Client: The target is a STAS domain-containing protein from Paracoccaceae: MTVLALPDRIDLVAVSALHAALGPVTEGPTVIDASNVRHLGALGVQLLVSAALSARASGHSLTITPRSAAFDEALDRFGMTLDDLQNTEAA

The starting minibinder is: REDLRKIYEKLKEELKDVPNFEDLIEEDEEELEEIAEEDPEAFEEAVELTFAIAENILKLAKKVEDPELRRKLRKIAKMGAYMAAKVLLSQ

The predicted pose of the binder on its target:
């Protein structure tokens, strides 16, 4: 099981590092802590969507908890719901 | 260059019905343009990563049976690719 804490600002530099850190989503359950997030843009949302799909395809859960208000507002701006990303019962 | 312009125009047309989609990517687009000026190697890596993430989303979205979710996933991937193509053409 992997626990990954997102930084407060998900910019291009952060996305590169997070892409590498999210490799384990295909290997076991992952919990993403988004409580510190103050800014999430299009690239960050794209990265999380990619990770969520990879986890689902591999049969592993991905949970995003806790979350900041800024994180939830960003998902809403991009037309995504938390349920579009999370997979709590992979198997 | 001509292939990139065709990709850009196709993506722009496919995204025209998304409300405020250019506003959604504006901040990330500006960051990518800044990196292109300051660190061309980091720029190339960021662009390659953006396209790779978009490709992965499109690949895995084909396996999603819910057509509404599949549309959302394709939209997210196209927005990332559009942004990267737009910045590349501006260089």
């Amino acid at each position: 099981m992997t626990v990954l804490a997102l930084p407060d600002r998900i910019d291009l530099v952060a996305v590169s590092a997070l892409h590498a850190a999210l490799g384990p989503v295909t290997e076991g359950p992952t919990v993403i802590d988004a409580s510190n997030v103050r800014h999430l843009g299009a690239l960050g949302v794209q990265l999380l969507v990619s990770a969520a799909l990879s986890a689902r395809a591999s049969g592993h859960s991905l949970t995003i908890t806790p979350r900041s208000a800024a994180f939830d507002e960003a998902l809403d701006r991009f037309g995504m719901t938390l349920d579009d990303l999370q997979n709590t019962e992979a198997a | 260059r001509e292939d990139l312009r065709k990709i850009y125009e196709k993506l722009k047309e496919e995204l025209k019905d998304v409300p405020n989609f250019e506003d959604l990517i504006e901040e990330d687009e500006e960051e990518l343009e800044e990196i292109a000026e300051e660190d061309p190697e980091a720029f190339e890596e960021a662009v390659e990563l953006t396209f790779a993430i978009a490709e992965n989303i499109l690949k895995l979205a084909k396996k999603v049976e819910d057509p509404e979710l599949r549309r959302k996933l394709r939209k997210i991937a196209k927005m990332g690719a559009y942004m990267a193509a737009k910045v590349l053409l501006s260089q």

Consultant: All structures and binding outcomes here are computed rather than measured.

Client: Binder Glu27 forms a salt bridge with target Arg9 and touches His39. Would aspartate in its place be an upgrade?

Consultant: No, more of a predicted wash. The shorter Asp27 keeps His39 but loses the bridge, which therefore seems dispensable. Glu27 stays.

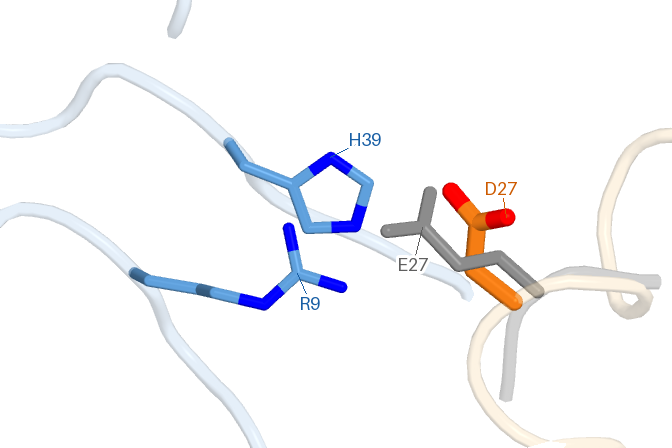
Aspartate (orange) in place of Glu27 (gray), with target Arg9 and His39 (blue). Only one of the repeated predictions is pictured each time, with dashes for its possible hydrogen bonds; the text goes by what most predictions agree on, which may be fewer bonds.

Client: Glu31 hydrogen-bonds to target Leu12's backbone beside like-charged Asp11, Val64 grazes target Leu53, and Leu69 meets target Asp84. Would phenylalanine, methionine and tyrosine in their respective places make binding worse or better?

Consultant: Worse, as modelled. Phe31 meets target Arg9 and Asp11, Met64 meets Leu53, and Tyr69 hydrogen-bonds to Arg56 and Asp84. Losing the Leu12 bond may outweigh these additions.

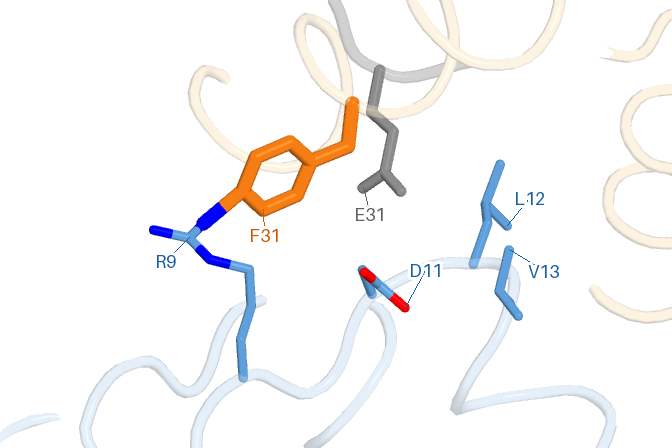
Phenylalanine in place of Glu31, with target Arg9, Asp11 and Leu12.

Client: Ala77 grazes target Gln46. Does leucine in place of Glu31, with histidines in place of Leu69 and Ala77, leave affinity intact?

Consultant: No, predicted affinity drops. His69 bonds to target Asp84's backbone, His77 finds no steady partner, and Leu31 keeps only target Asp11. The missing Leu12 bond is again a suspect.

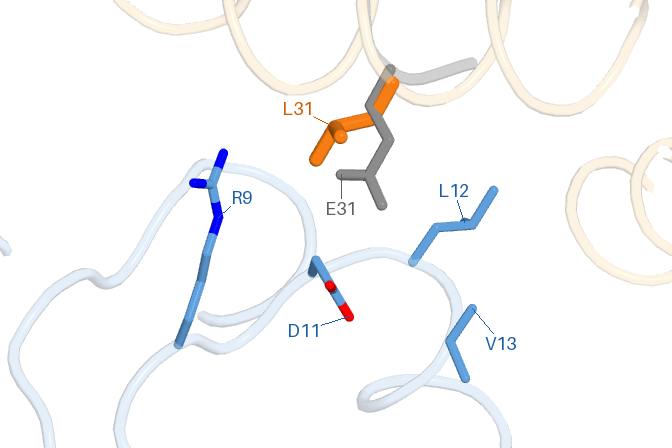
Leucine in place of Glu31, with target Asp11 and Leu12.

Client: Ala46 only brushes target Leu12. With isoleucine in its place, binding stays about equal. True or false?

Consultant: False; it is predicted to bind better and becomes the running best. Ile46 rests against Leu12, probably filling a hydrophobic gap that alanine leaves open.

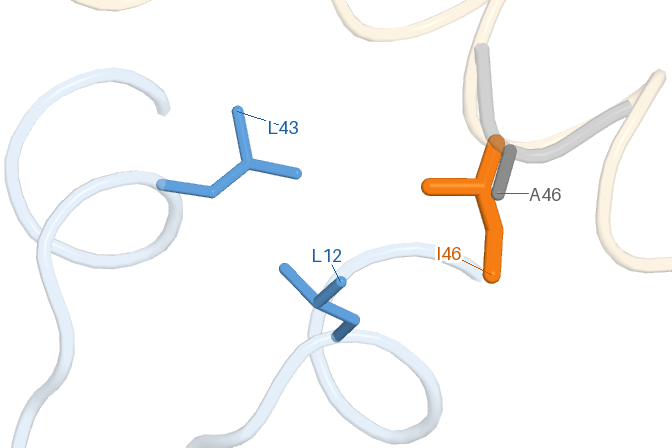
Isoleucine in place of Ala46, with target Leu12 and Leu43.

Client: Asn56 hydrogen-bonds to target Ser50 and Ser54, and Leu60 touches target Leu53 and Ser54. Where does a variant stand with methionine, isoleucine and lysine in place of Asn56, Leu60 and Leu69?

Consultant: Far behind the running best, by prediction. Met56 touches both serines without bonding, Ile60 keeps only Leu53, and Lys69 leaves target Asp84 for like-charged Arg56. Lost bonds and repulsion could both contribute.

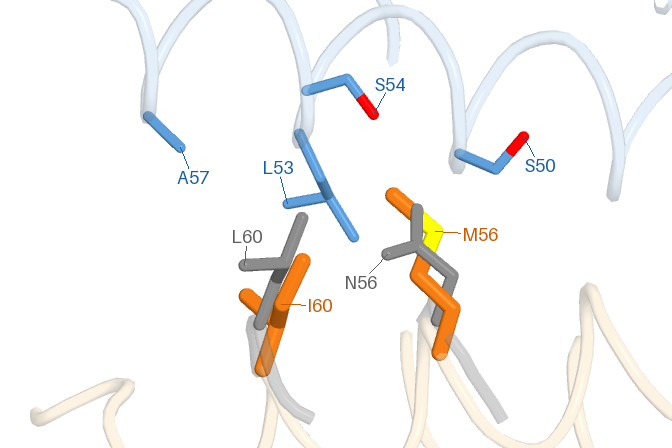
Methionine and isoleucine in place of Asn56 and Leu60, with target Ser50, Leu53 and Ser54.

Client: Leu32 touches target Leu12, and Leu73 target Leu53. Suppose tyrosine, glutamate and isoleucine go in place of Leu32, Leu60 and Leu73. An upgrade?

Consultant: No, a predicted downgrade. Tyr32 keeps Leu12 and Ile73 adds target Val49, but Glu60 and binder Asn56 lose their hold on target Ser54. A charge against hydrophobic Leu53 may be costly.

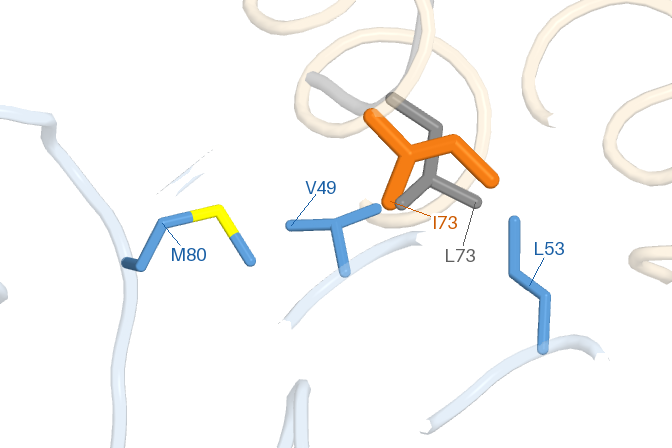
Isoleucine in place of Leu73, with target Val49, Leu53 and Met80.

Client: Ile57 sits among target Gln46, Val49, Ser50 and Leu53, while Ile76 meets target Gln46 and Met80. Would serine, leucine and valine in place of Asn56, Ile57 and Ile76 be worse or better?

Consultant: Far worse, as computed. Ser56 merely grazes Ser50, Leu57 keeps only Val49 and Leu53, and Val76 meets target Val45 and Gln46. A loosened grip around the target's serines is a plausible cause.

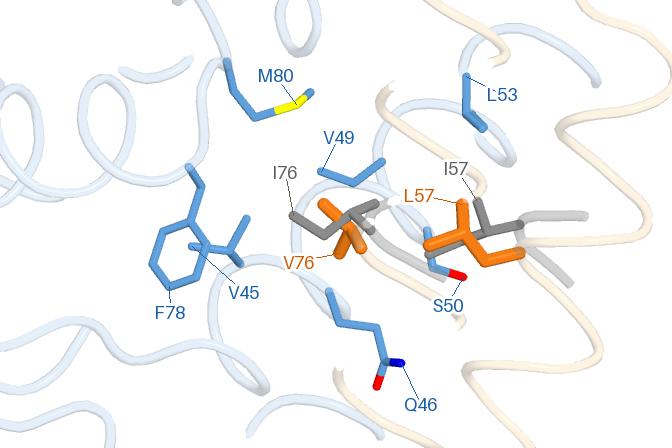
Leucine and valine in place of Ile57 and Ile76, with target Gln46, Val49 and Leu53.

Client: Binder Leu11 has no lasting target contact. Does alanine in its place leave affinity intact?

Consultant: Yes, predicted affinity is intact, presumably because Ala11 also lies outside the interface. The mutation is not kept.

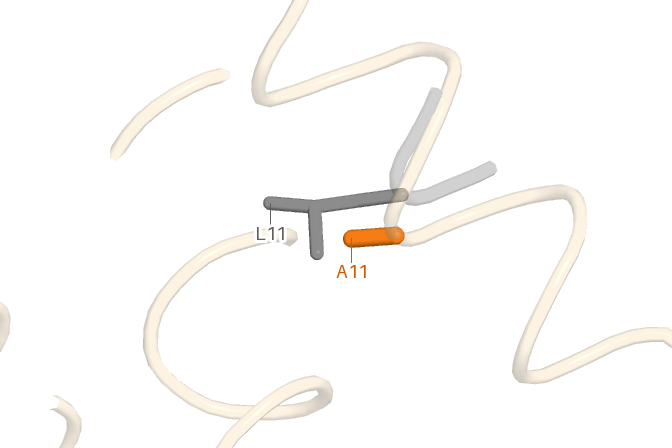
Alanine in place of Leu11, with no target residue nearby.

Client: Glu26 has no steady target partner, and Thr50 touches target Leu43. Claim: lysine, serine and leucine in place of Glu26, Thr50 and Ile76 roughly match the running best. True or false?

Consultant: False; modelled binding is better, and all three carry forward. Lys26 stays unengaged, Ser50 of the binder only brushes Leu43, and Leu76 meets target Val45, Gln46, Val49 and Met80. That broader fit might help, but no mutation is isolated here.

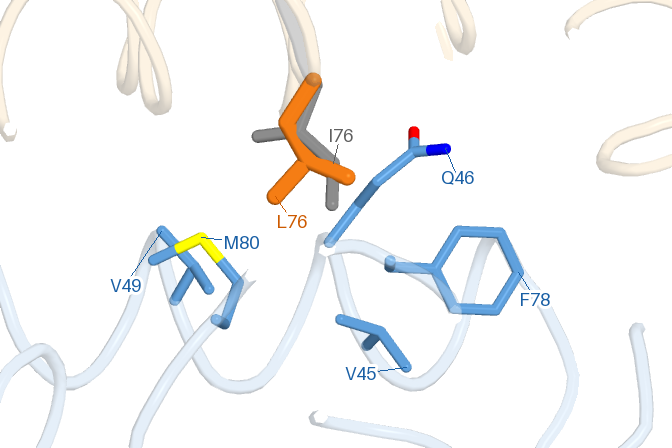
Leucine in place of Ile76, with target Val45, Gln46, Val49 and Met80.

Client: Where does serine in place of that Leu76 stand?

Consultant: Level with the running best in the predictions, so Leu76 stays. Ser76 only skims target Gln46 and Val49, so leucine's contacts seem inessential and do not readily explain the previous step.

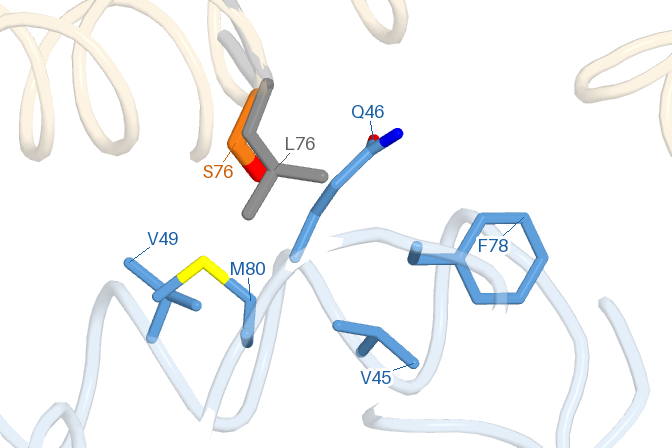
Serine in place of Leu76, with target Val45, Gln46 and Val49.

Client: Suppose asparagine goes in place of Ile57, which still touches target Gln46, Val49, Ser50 and Leu53. An upgrade?

Consultant: No, a large predicted downgrade. Asn57 hydrogen-bonds to Gln46 and Ser50 but abandons Val49 and Leu53, and binder Asn56 loses target Ser54. Polar bonds apparently cannot replace hydrophobic packing here.

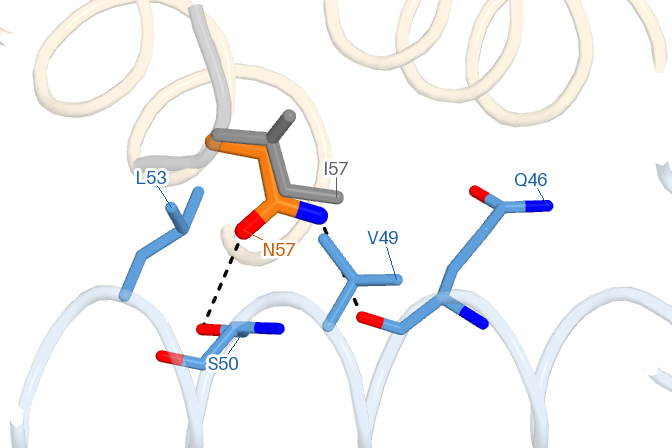
Asparagine in place of Ile57, with target Gln46, Val49, Ser50 and Leu53.

Client: Gly80 scarcely reaches target Gln46. Would tyrosine in its place be worse or better?

Consultant: Far worse, as modelled. Tyr80 meets target Ala42, Leu43 and Gln46, but binder Ile53 loses Leu43 and binder Leu76 loses target Met80. The ring probably crowds a tight space.

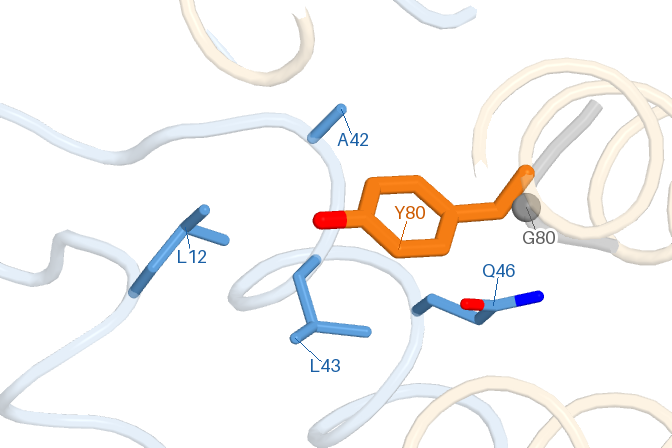
Tyrosine in place of Gly80, with target Ala42, Leu43 and Gln46.

Client: Binder Ser50 brushes target Leu43. Does restoring threonine in its place leave affinity intact?

Consultant: Yes, computed affinity holds. Thr50 regains fuller contact with Leu43, but its extra methyl seems unimportant. Serine stays.

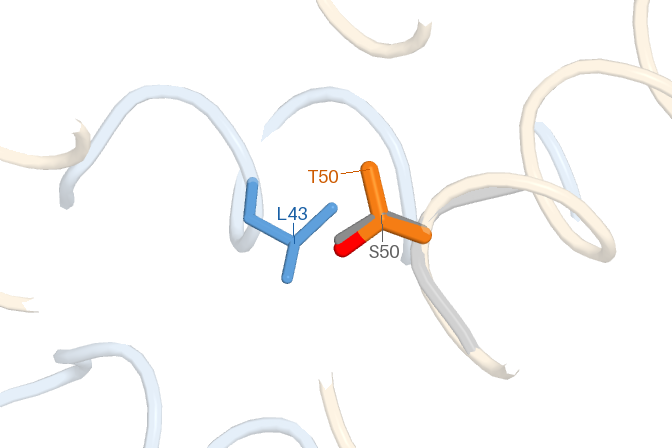
Threonine in place of binder Ser50, with target Leu43.

Client: Glu2 and Glu44 lack steady target contacts, while Leu73 and Met79 touch target Leu53 and Phe78 respectively. Serine, leucine, valine and glutamine in their places, in that order, leave binding about equal. True or false?

Consultant: False; predicted binding improves, making this the running best. Ser2 and Leu44 remain unengaged, Val73 touches target Val49 and Leu53, and Gln79 leaves Phe78 to graze target Gln46. Isoleucine at 73 also reaches Val49 in a losing variant, so the contacts leave the gain unexplained.

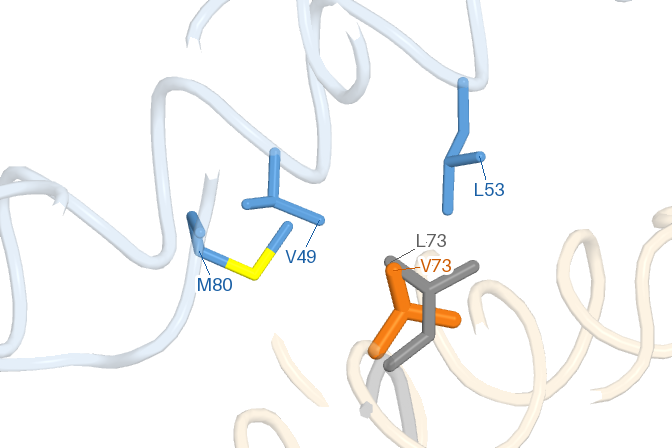
Valine in place of Leu73, with target Val49, Leu53 and Met80.

Client: Leu49 covers target Val15, Ser16 and His19. Where does serine in its place stand, alongside isoleucines in place of Leu32 and Leu60 and leucine in place of Val64?

Consultant: Behind the running best, by prediction. Ile32 keeps target Leu12, Ile60 adds target Ala57, and Leu64 meets target Leu53. However, Ser49 only skims His19, and binder Ile35 loses Leu12. Uncovering that patch may be the cost.

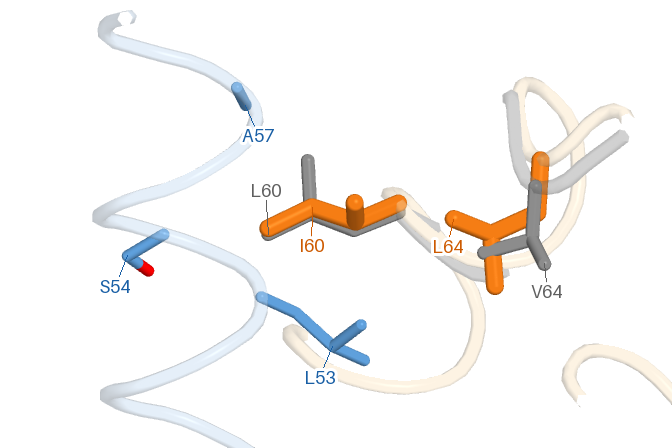
Isoleucine and leucine in place of Leu60 and Val64, with target Leu53, Ser54 and Ala57.

Client: Lys72 forms a salt bridge with target Asp84 and bonds to Gly79's backbone. Would glutamine in its place be an upgrade?

Consultant: No, a predicted wash, so lysine stays. Gln72 only grazes target Gly79 and Met80, suggesting that those polar links add little.

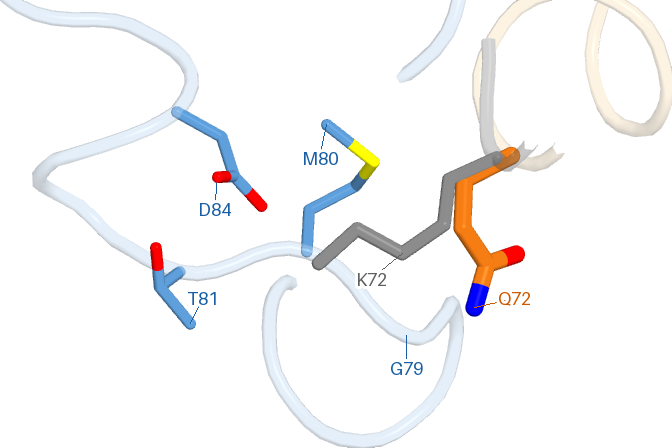
Glutamine in place of Lys72, with target Gly79, Met80 and Asp84.

Client: Which design is best overall?

Consultant: The one carrying Ser2, Lys26, Leu44, Ile46, Ser50, Val73, Leu76 and Gln79. It has a confidently modelled interface and is predicted to bind far better than the start: RSDLRKIYEKLKEELKDVPNFEDLIKEDEEELEEIAEEDPEAFLEIVELSFAIAENILKLAKKVEDPELRRKVRKLAKQGAYMAAKVLLSQ

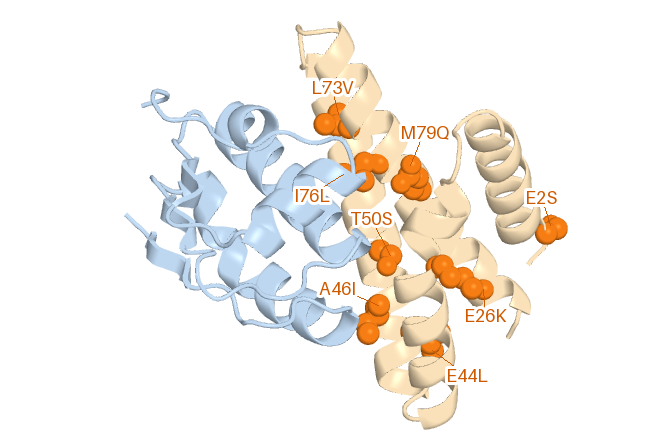
The final complex, with the target pale blue, the binder pale orange and changed side chains as orange spheres.

Client: What does this target want from a binder?

Consultant: The predictions favor hydrophobic side chains at binder position 46, against target Leu12, and at 57, against target Val49 and Leu53, with glycine rather than a bulky ring at 80. Less certainly, since the evidence comes from combined mutations, they favor keeping Glu31 bonded to target Leu12's backbone, Asn56 bonded to target Ser50 and Ser54, Leu49 over target Val15 and His19, and Leu60 against target Leu53.

Binder positions 27, 50, 72 and 76 look more tolerant. The predictions argue against making 57 polar, and against assuming that extra contacts or salt bridges mean tighter binding.